Q: A tyrosine on one of the target's strands lies against two helices of an 87-residue minibinder. The target is a transcriptional coactivator p15 (PC4) C-terminal domain-containing protein from a viral metagenome.

Target: MADIWKDVKIIGKIKEKNGEFIIKIVDLRGNLKIDMRHHVATDKYTGPGKGVLLDYDLASSIFSGNLFDKAFSELDTIVSKKEKAIKKSKLRKK

Starting binder: SLRELLAIARRLLDEIEELIAEFEEAMDPEDEEERLILDAPQGELGDLRELYNMVRTEDEARSLIRMLERRKAAVAKAVRAVRAARQ

Here is the predicted structure of the unmutated complex.
């Protein structure tokens, strides 16, 4: 095996201001993982950046526990409370 | 040899870390784009060090060296760009 890091399949790309967030399946020395990371693309710098590698067992546990769904539900609740507080603050002032 | 290739990869990792420090020293900490350019190689460096620990063959070491040379070149370009902006 010539490459220590192989991109197996691109799952999705999300456009960002200065690049993309990309979810891939990768193969690291025969170990398949989910890679989720920012890819920076500016005039000064192009390259992969901040992200996380999930091995099969970790990815399987996150999926079977619905942990992304639960995390987003909690995030959505927190964001909604903040927006209500901001609206109250603006109404109270003048 | 594998040992010699691993030594080259280790030096490249250290050089990348040093270049990241040079970028951080020269950048404007209030510039959002420059923060992103700093964060990218800083965030990836841990993964690259883990790949180094996984190498078992000369072909794997050469593959890692190619990745590290590309990253070194990218960070070095960023350092030059930010220094040029400061005259």
């Amino acid at each position: 095996m010539a490459d220590i890091w192989k991109d197996v399949k691109i799952i999705g790309k999300i456009k960002e201001k200065n690049g993309e967030f990309i979810i891939k399946i990768v193969d690291l020395r025969g170990n398949l993982k989910i890679d989720m990371r920012h890819h920076v693309a500016t005039d000064k710098y192009t390259g992969p950046g901040k992200g996380v590698l999930l091995d099969y067992d970790l990815a399987s546990s996150i999926f079977s526990g619905n942990l992304f769904d639960k995390a987003f539900s909690e995030l959505d609740t927190i964001v909604s409370k903040k927006e209500k507080a901001i609206k109250k603050s603006k109404l109270r002032k003048k | 040899s594998l040992r010699e290739l691993l030594a080259i990869a280790r030096r490249l990792l250290d050089e990348i870390e040093e270049l990241i420090a040079e970028f951080e020293e020269a950048m404007d900490p209030e510039d959002e784009e420059e923060r992103l350019i700093l964060d990218a190689p800083q965030g990836e460096l841990g993964d690259l060090r883990e790949l180094y620990n996984m190498v078992r063959t000369e072909d794997e070491a050469r593959s890692l060296i190619r990745m590290l040379e590309r990253r070194k070149a990218a960070v070095a370009k960023a350092v030059r760009a930010v220094r040029a902006a400061r005259q």

How are mutations judged?

A: Each trial mutates the best binder so far, called the reference. Every structure, gain, loss and neutral result is computed, not measured.

Q: Binder D47 forms a salt bridge with target R37, and binder M54 lies against target R29. What do D47K and M54K do?

A: Predicted affinity falls sharply. K47 puts a positive charge beside target R37, a likely repulsion, though K54 may share the blame.

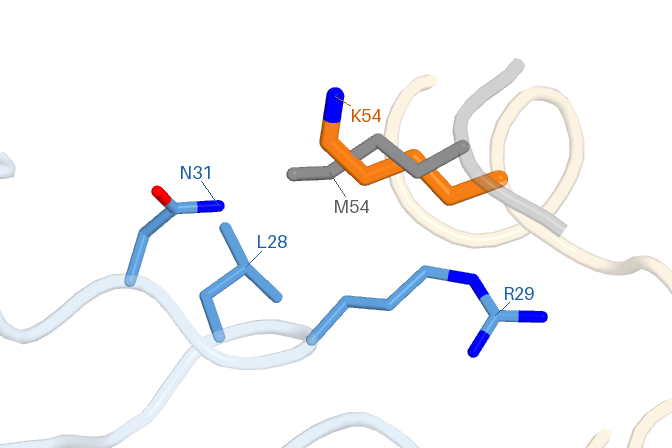
M54K beside target L28, R29 and N31, with the old side chain gray, the new orange and target residues blue. These views use one predicted model apiece and draw its polar contacts as dashes; a bond that most other predictions lack is treated as absent in the text.

Q: And A40H with D59I? A40 contacts target V40, while D59 grazes target M1 and A2.

A: A large predicted loss, with no reliable placement of the binder. Histidine may be too bulky there.

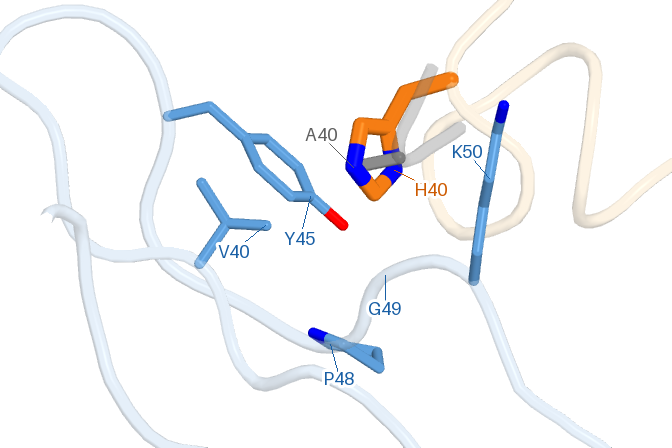
A40H among target V40, Y45 and P48.

Q: V55 brushes target I4, and A78 rests on target Y45. What about V55D and A78H?

A: Predicted binding is much weaker. The complex is too uncertain for contacts to explain why.

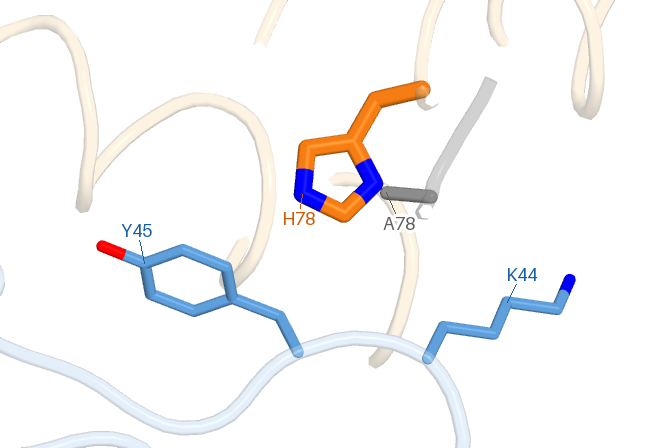
A78H near target K44 and Y45.

Q: R56Y and V75Y replace an arginine close to target R29 and a valine skimming target Y45. The result?

A: Predicted affinity decreases. The tyrosines meet those same partners and a like-charge pairing disappears, so the cause is unclear.

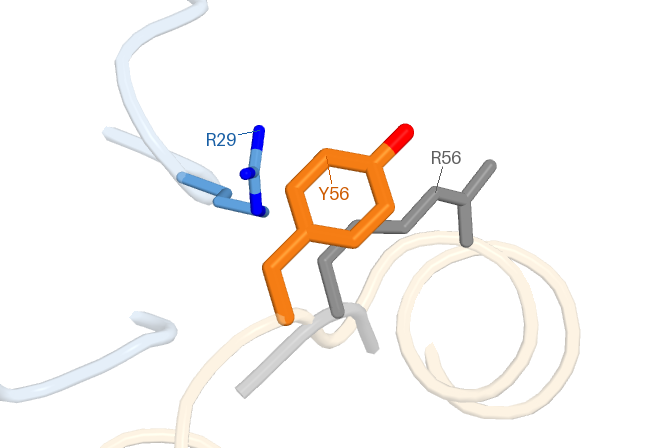
R56Y beside target R29.

Q: E33 touches target T42, and E60 pairs with target R29. How do E33H and E60R fare?

A: Predicted affinity is far lower, and no dependable structure emerges. Arginine facing target R29 is a plausible cause.

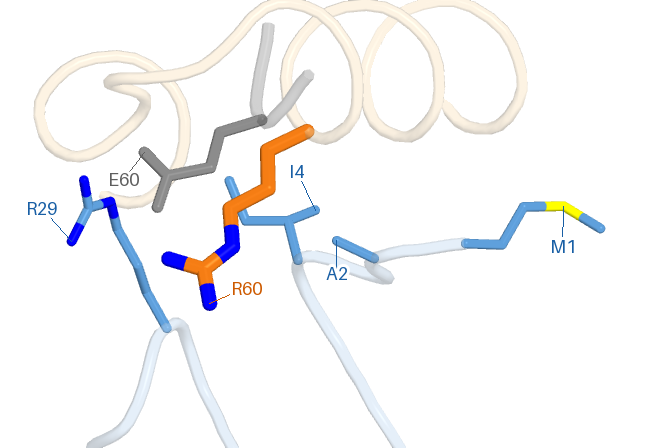
E60R near target I4 and R29.

Q: What of I37V with A74I? Both original residues contact target Y45, and I37 also meets target K44.

A: The predicted loss is large, leaving the binding geometry uncertain. Trimming one side chain and enlarging the other may spoil the fit around the tyrosine.

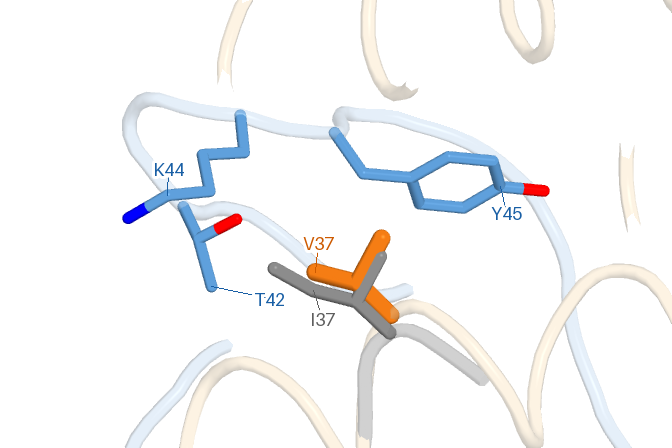
I37V with target T42, K44 and Y45.

Q: E33Y and V75L alter the contact with target T42 and the faint one with target Y45. What follows?

A: Weaker predicted binding. Y33 touches target N18 and T42, while L75 stays peripheral. Losing a negative charge near target K44 might matter.

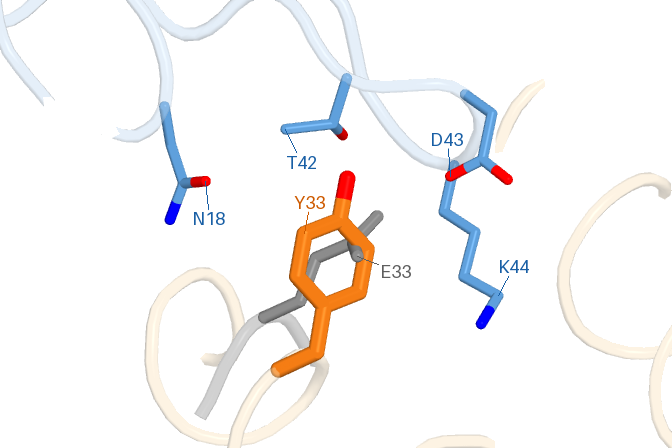
E33Y near target N18, T42 and K44.

Q: And E60L with A78Y, at the salt bridge to target R29 and the contact with target Y45?

A: Predicted affinity drops steeply, with no trustworthy arrangement. Lost charge pairing or crowding at the target tyrosine could be responsible.

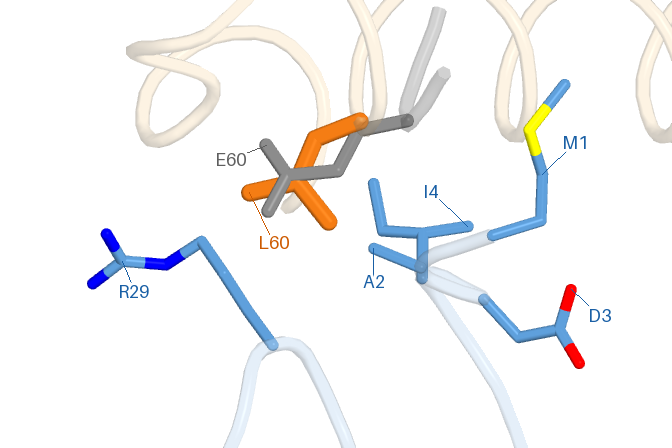
E60L beside target I4 and R29.

Q: E44 lies on target P48, and E60 still pairs with target R29. What do E44W and E60D give?

A: A predicted gain, and both enter the reference. Binder W44 rests on target P48 and hydrogen-bonds to its backbone and to target Y45. D60 touches target I4 and R29 without the salt bridge. The broad indole ring probably suits the proline surface, although neither mutation is tested alone.

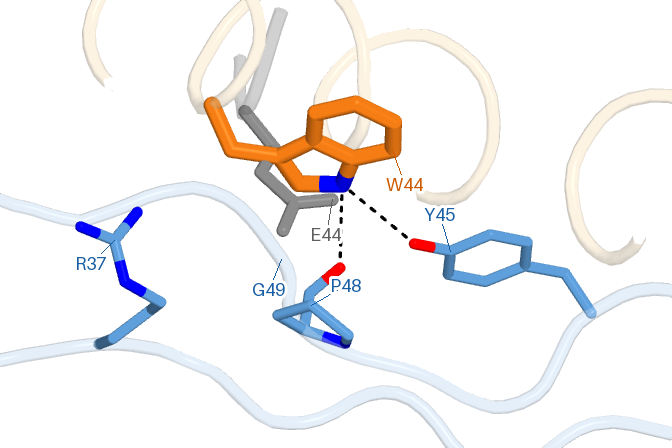
E44W among target R37, Y45 and P48.

Q: S63 contacts target D3 and I4, hydrogen-bonding to the I4 backbone, and A81 meets target K44. What about S63P and A81W?

A: Predicted binding weakens greatly. P63 touches only target A2, while W81 stays on target K44. Proline lacks serine's hydroxyl and can distort a helix, which may explain the loss.

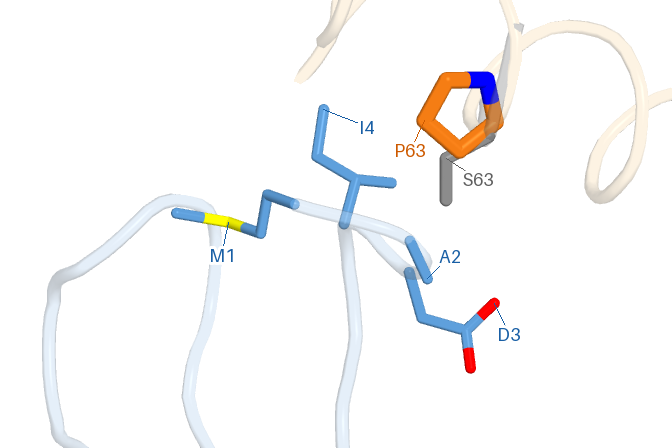
S63P near target A2, D3 and I4.

Q: K77 skims target D43 and K44, and A81 sits against the latter. How do K77L and A81M compare?

A: Predicted affinity is essentially unchanged, so the reference stays. M81 adds target D43 and L77 remains marginal, suggesting some tolerance at this edge.

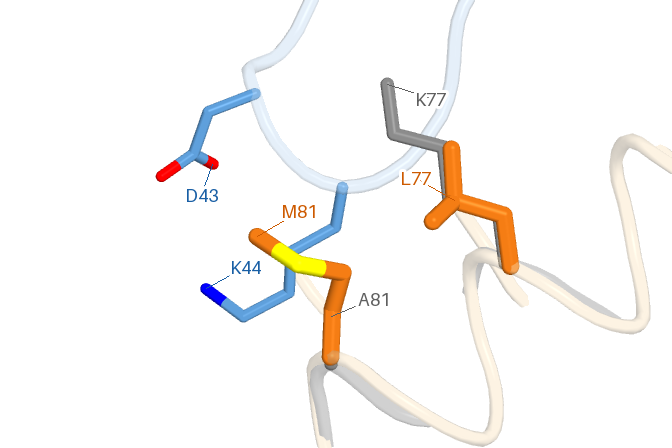
A81M and K77L beside target D43 and K44.

Q: D47 pairs with target R37 and touches target W5 and L53, while D60 meets target I4 and R29. What happens with D47Q and D60Y?

A: Predicted affinity increases, and both are carried forward. Q47 hydrogen-bonds to target R37 and the backbone of target G51. Y60 spreads across target A2, D3, I4 and R29. The ring's wider coverage may help, while glutamine keeps a polar link to the arginine without needing a charge.

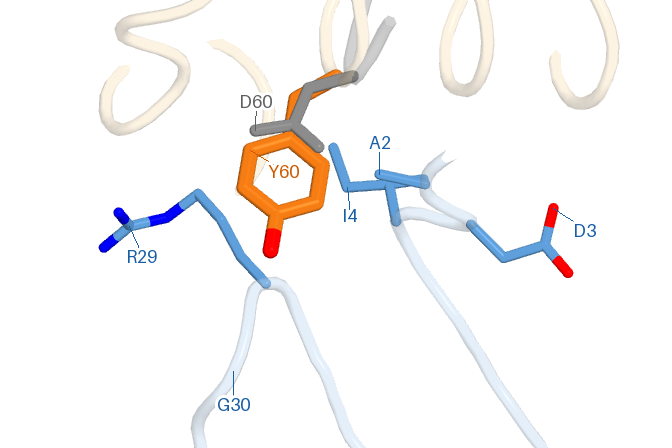
D60Y with target A2, D3, I4 and R29.

Q: And E33P with D39E, where the old residues touch target T42 and K50, respectively?

A: That is a predicted loss. E39 keeps its partner, but P33 leaves target T42 and only grazes target N18. Proline may also unsettle the binder's second helix.

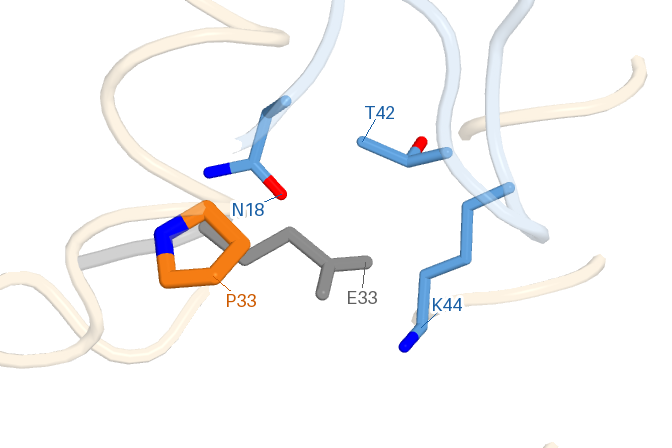
E33P near target N18, T42 and K44.

Q: E34 forms a salt bridge with target K44, and Q47 bonds to target R37 and G51. What do E34Q and Q47N do?

A: Predicted affinity is much lower. Q34 has no lasting contact, and the shorter N47 keeps target R37 but loses the G51 bond. Either missing interaction could contribute.

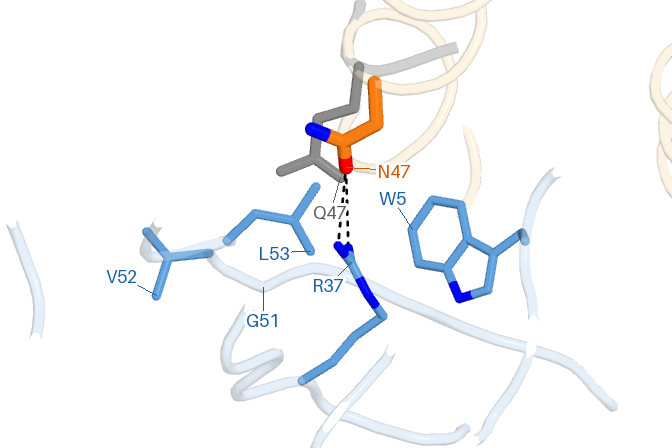
Q47N among target W5, R37, G51 and L53.

Q: What about K77E and A78G? K77 only brushes target D43 and K44, and A78 now just grazes target K44 and Y45.

A: A large predicted loss. Both new residues skim target K44, so contacts explain little. Glycine may destabilize the third helix.

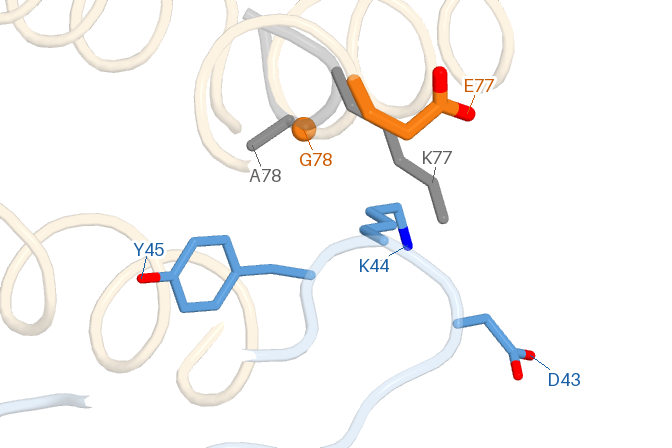
A78G and K77E near target D43, K44 and Y45.

Q: E30, in a loop, has no stable target contact, while Y60 covers target A2, D3, I4 and R29. How do E30D and Y60D fare?

A: Predicted binding is weaker. D60 forms a salt bridge with target R29 but gives up target A2 and D3. Since D30 also lacks a steady partner, losing the ring is the likelier cause.

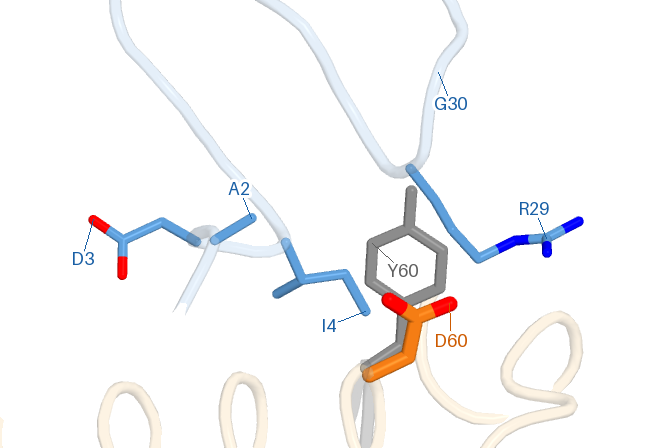
Y60D beside target A2, D3, I4 and R29.

Q: Neither E25 nor P41 consistently touches the target in the reference. What comes of E25A and P41Q?

A: Predicted affinity is higher, making this the reference. Q41 lies against target Y45, while A25 has no lasting contact. Salt bridges appear from binder E32 to target K17 and from binder E33 to target K44, though binder W44 loses its hydrogen bond to target Y45. Removing a proline may let the second helix settle, but alanine could also stabilize the first.

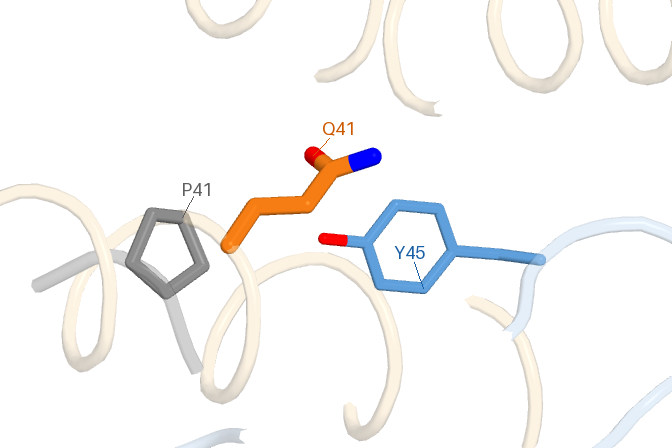
P41Q beside target Y45.

Q: E33 now engages target T42 and K44, and Y60 keeps its patch around target I4 and R29. What of E33Y with Y60R?

A: Predicted affinity decreases sharply, and the binder cannot be placed reliably. A lost salt bridge and repulsion from target R29 are both plausible.

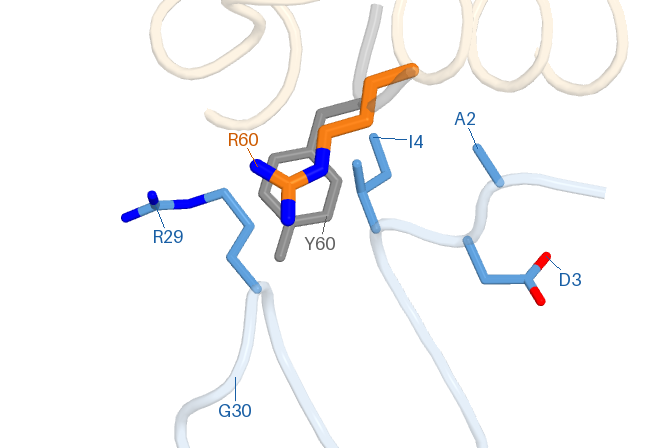
Y60R with target A2, D3, I4 and R29.

Q: Which design is best overall?

A: The one carrying E25A, P41Q, E44W, D47Q and E60Y. Its predicted binding is far stronger than the starting binder's, and its interface is confidently modelled.

Final binder: SLRELLAIARRLLDEIEELIAEFEAAMDPEDEEERLILDAQQGWLGQLRELYNMVRTEDYARSLIRMLERRKAAVAKAVRAVRAARQ

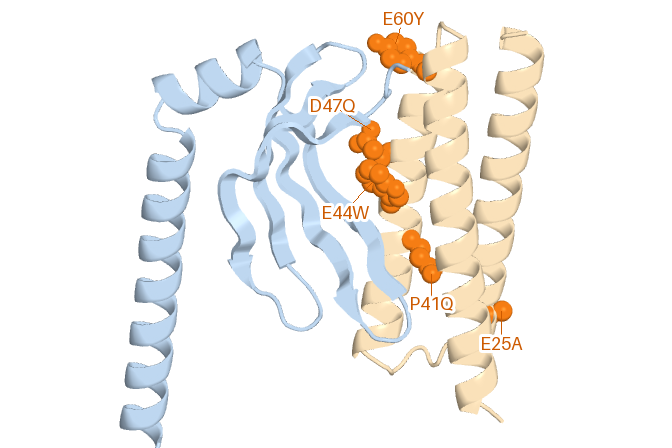
The final complex, with the target pale blue, the binder pale orange and side chains that differ from the start as orange spheres.

Q: What does this target want from a binder?

A: The predictions favor aromatic rings at binder positions 44 and 60: tryptophan against target W5, R37 and P48, and tyrosine across the target's N-terminal residues and R29. They favor glutamine at 47 to hydrogen-bond with target R37, and glutamates at 32 to 34 facing target K17 and K44.

Around target Y45, the preferred design has I37, Q41, a hydrogen-bonding R71 and small alanines at 74 and 78. It also keeps hydrophobic L51 and M67 on target W5, and S63 bonded to the target backbone.

Because the mutations come in pairs, individual preferences remain inferences. Still, the predictions argue against positive charge at binder positions 47 and 60, bulky residues at 40, 74 and 78, and proline or glycine substitutions in the contacting helices.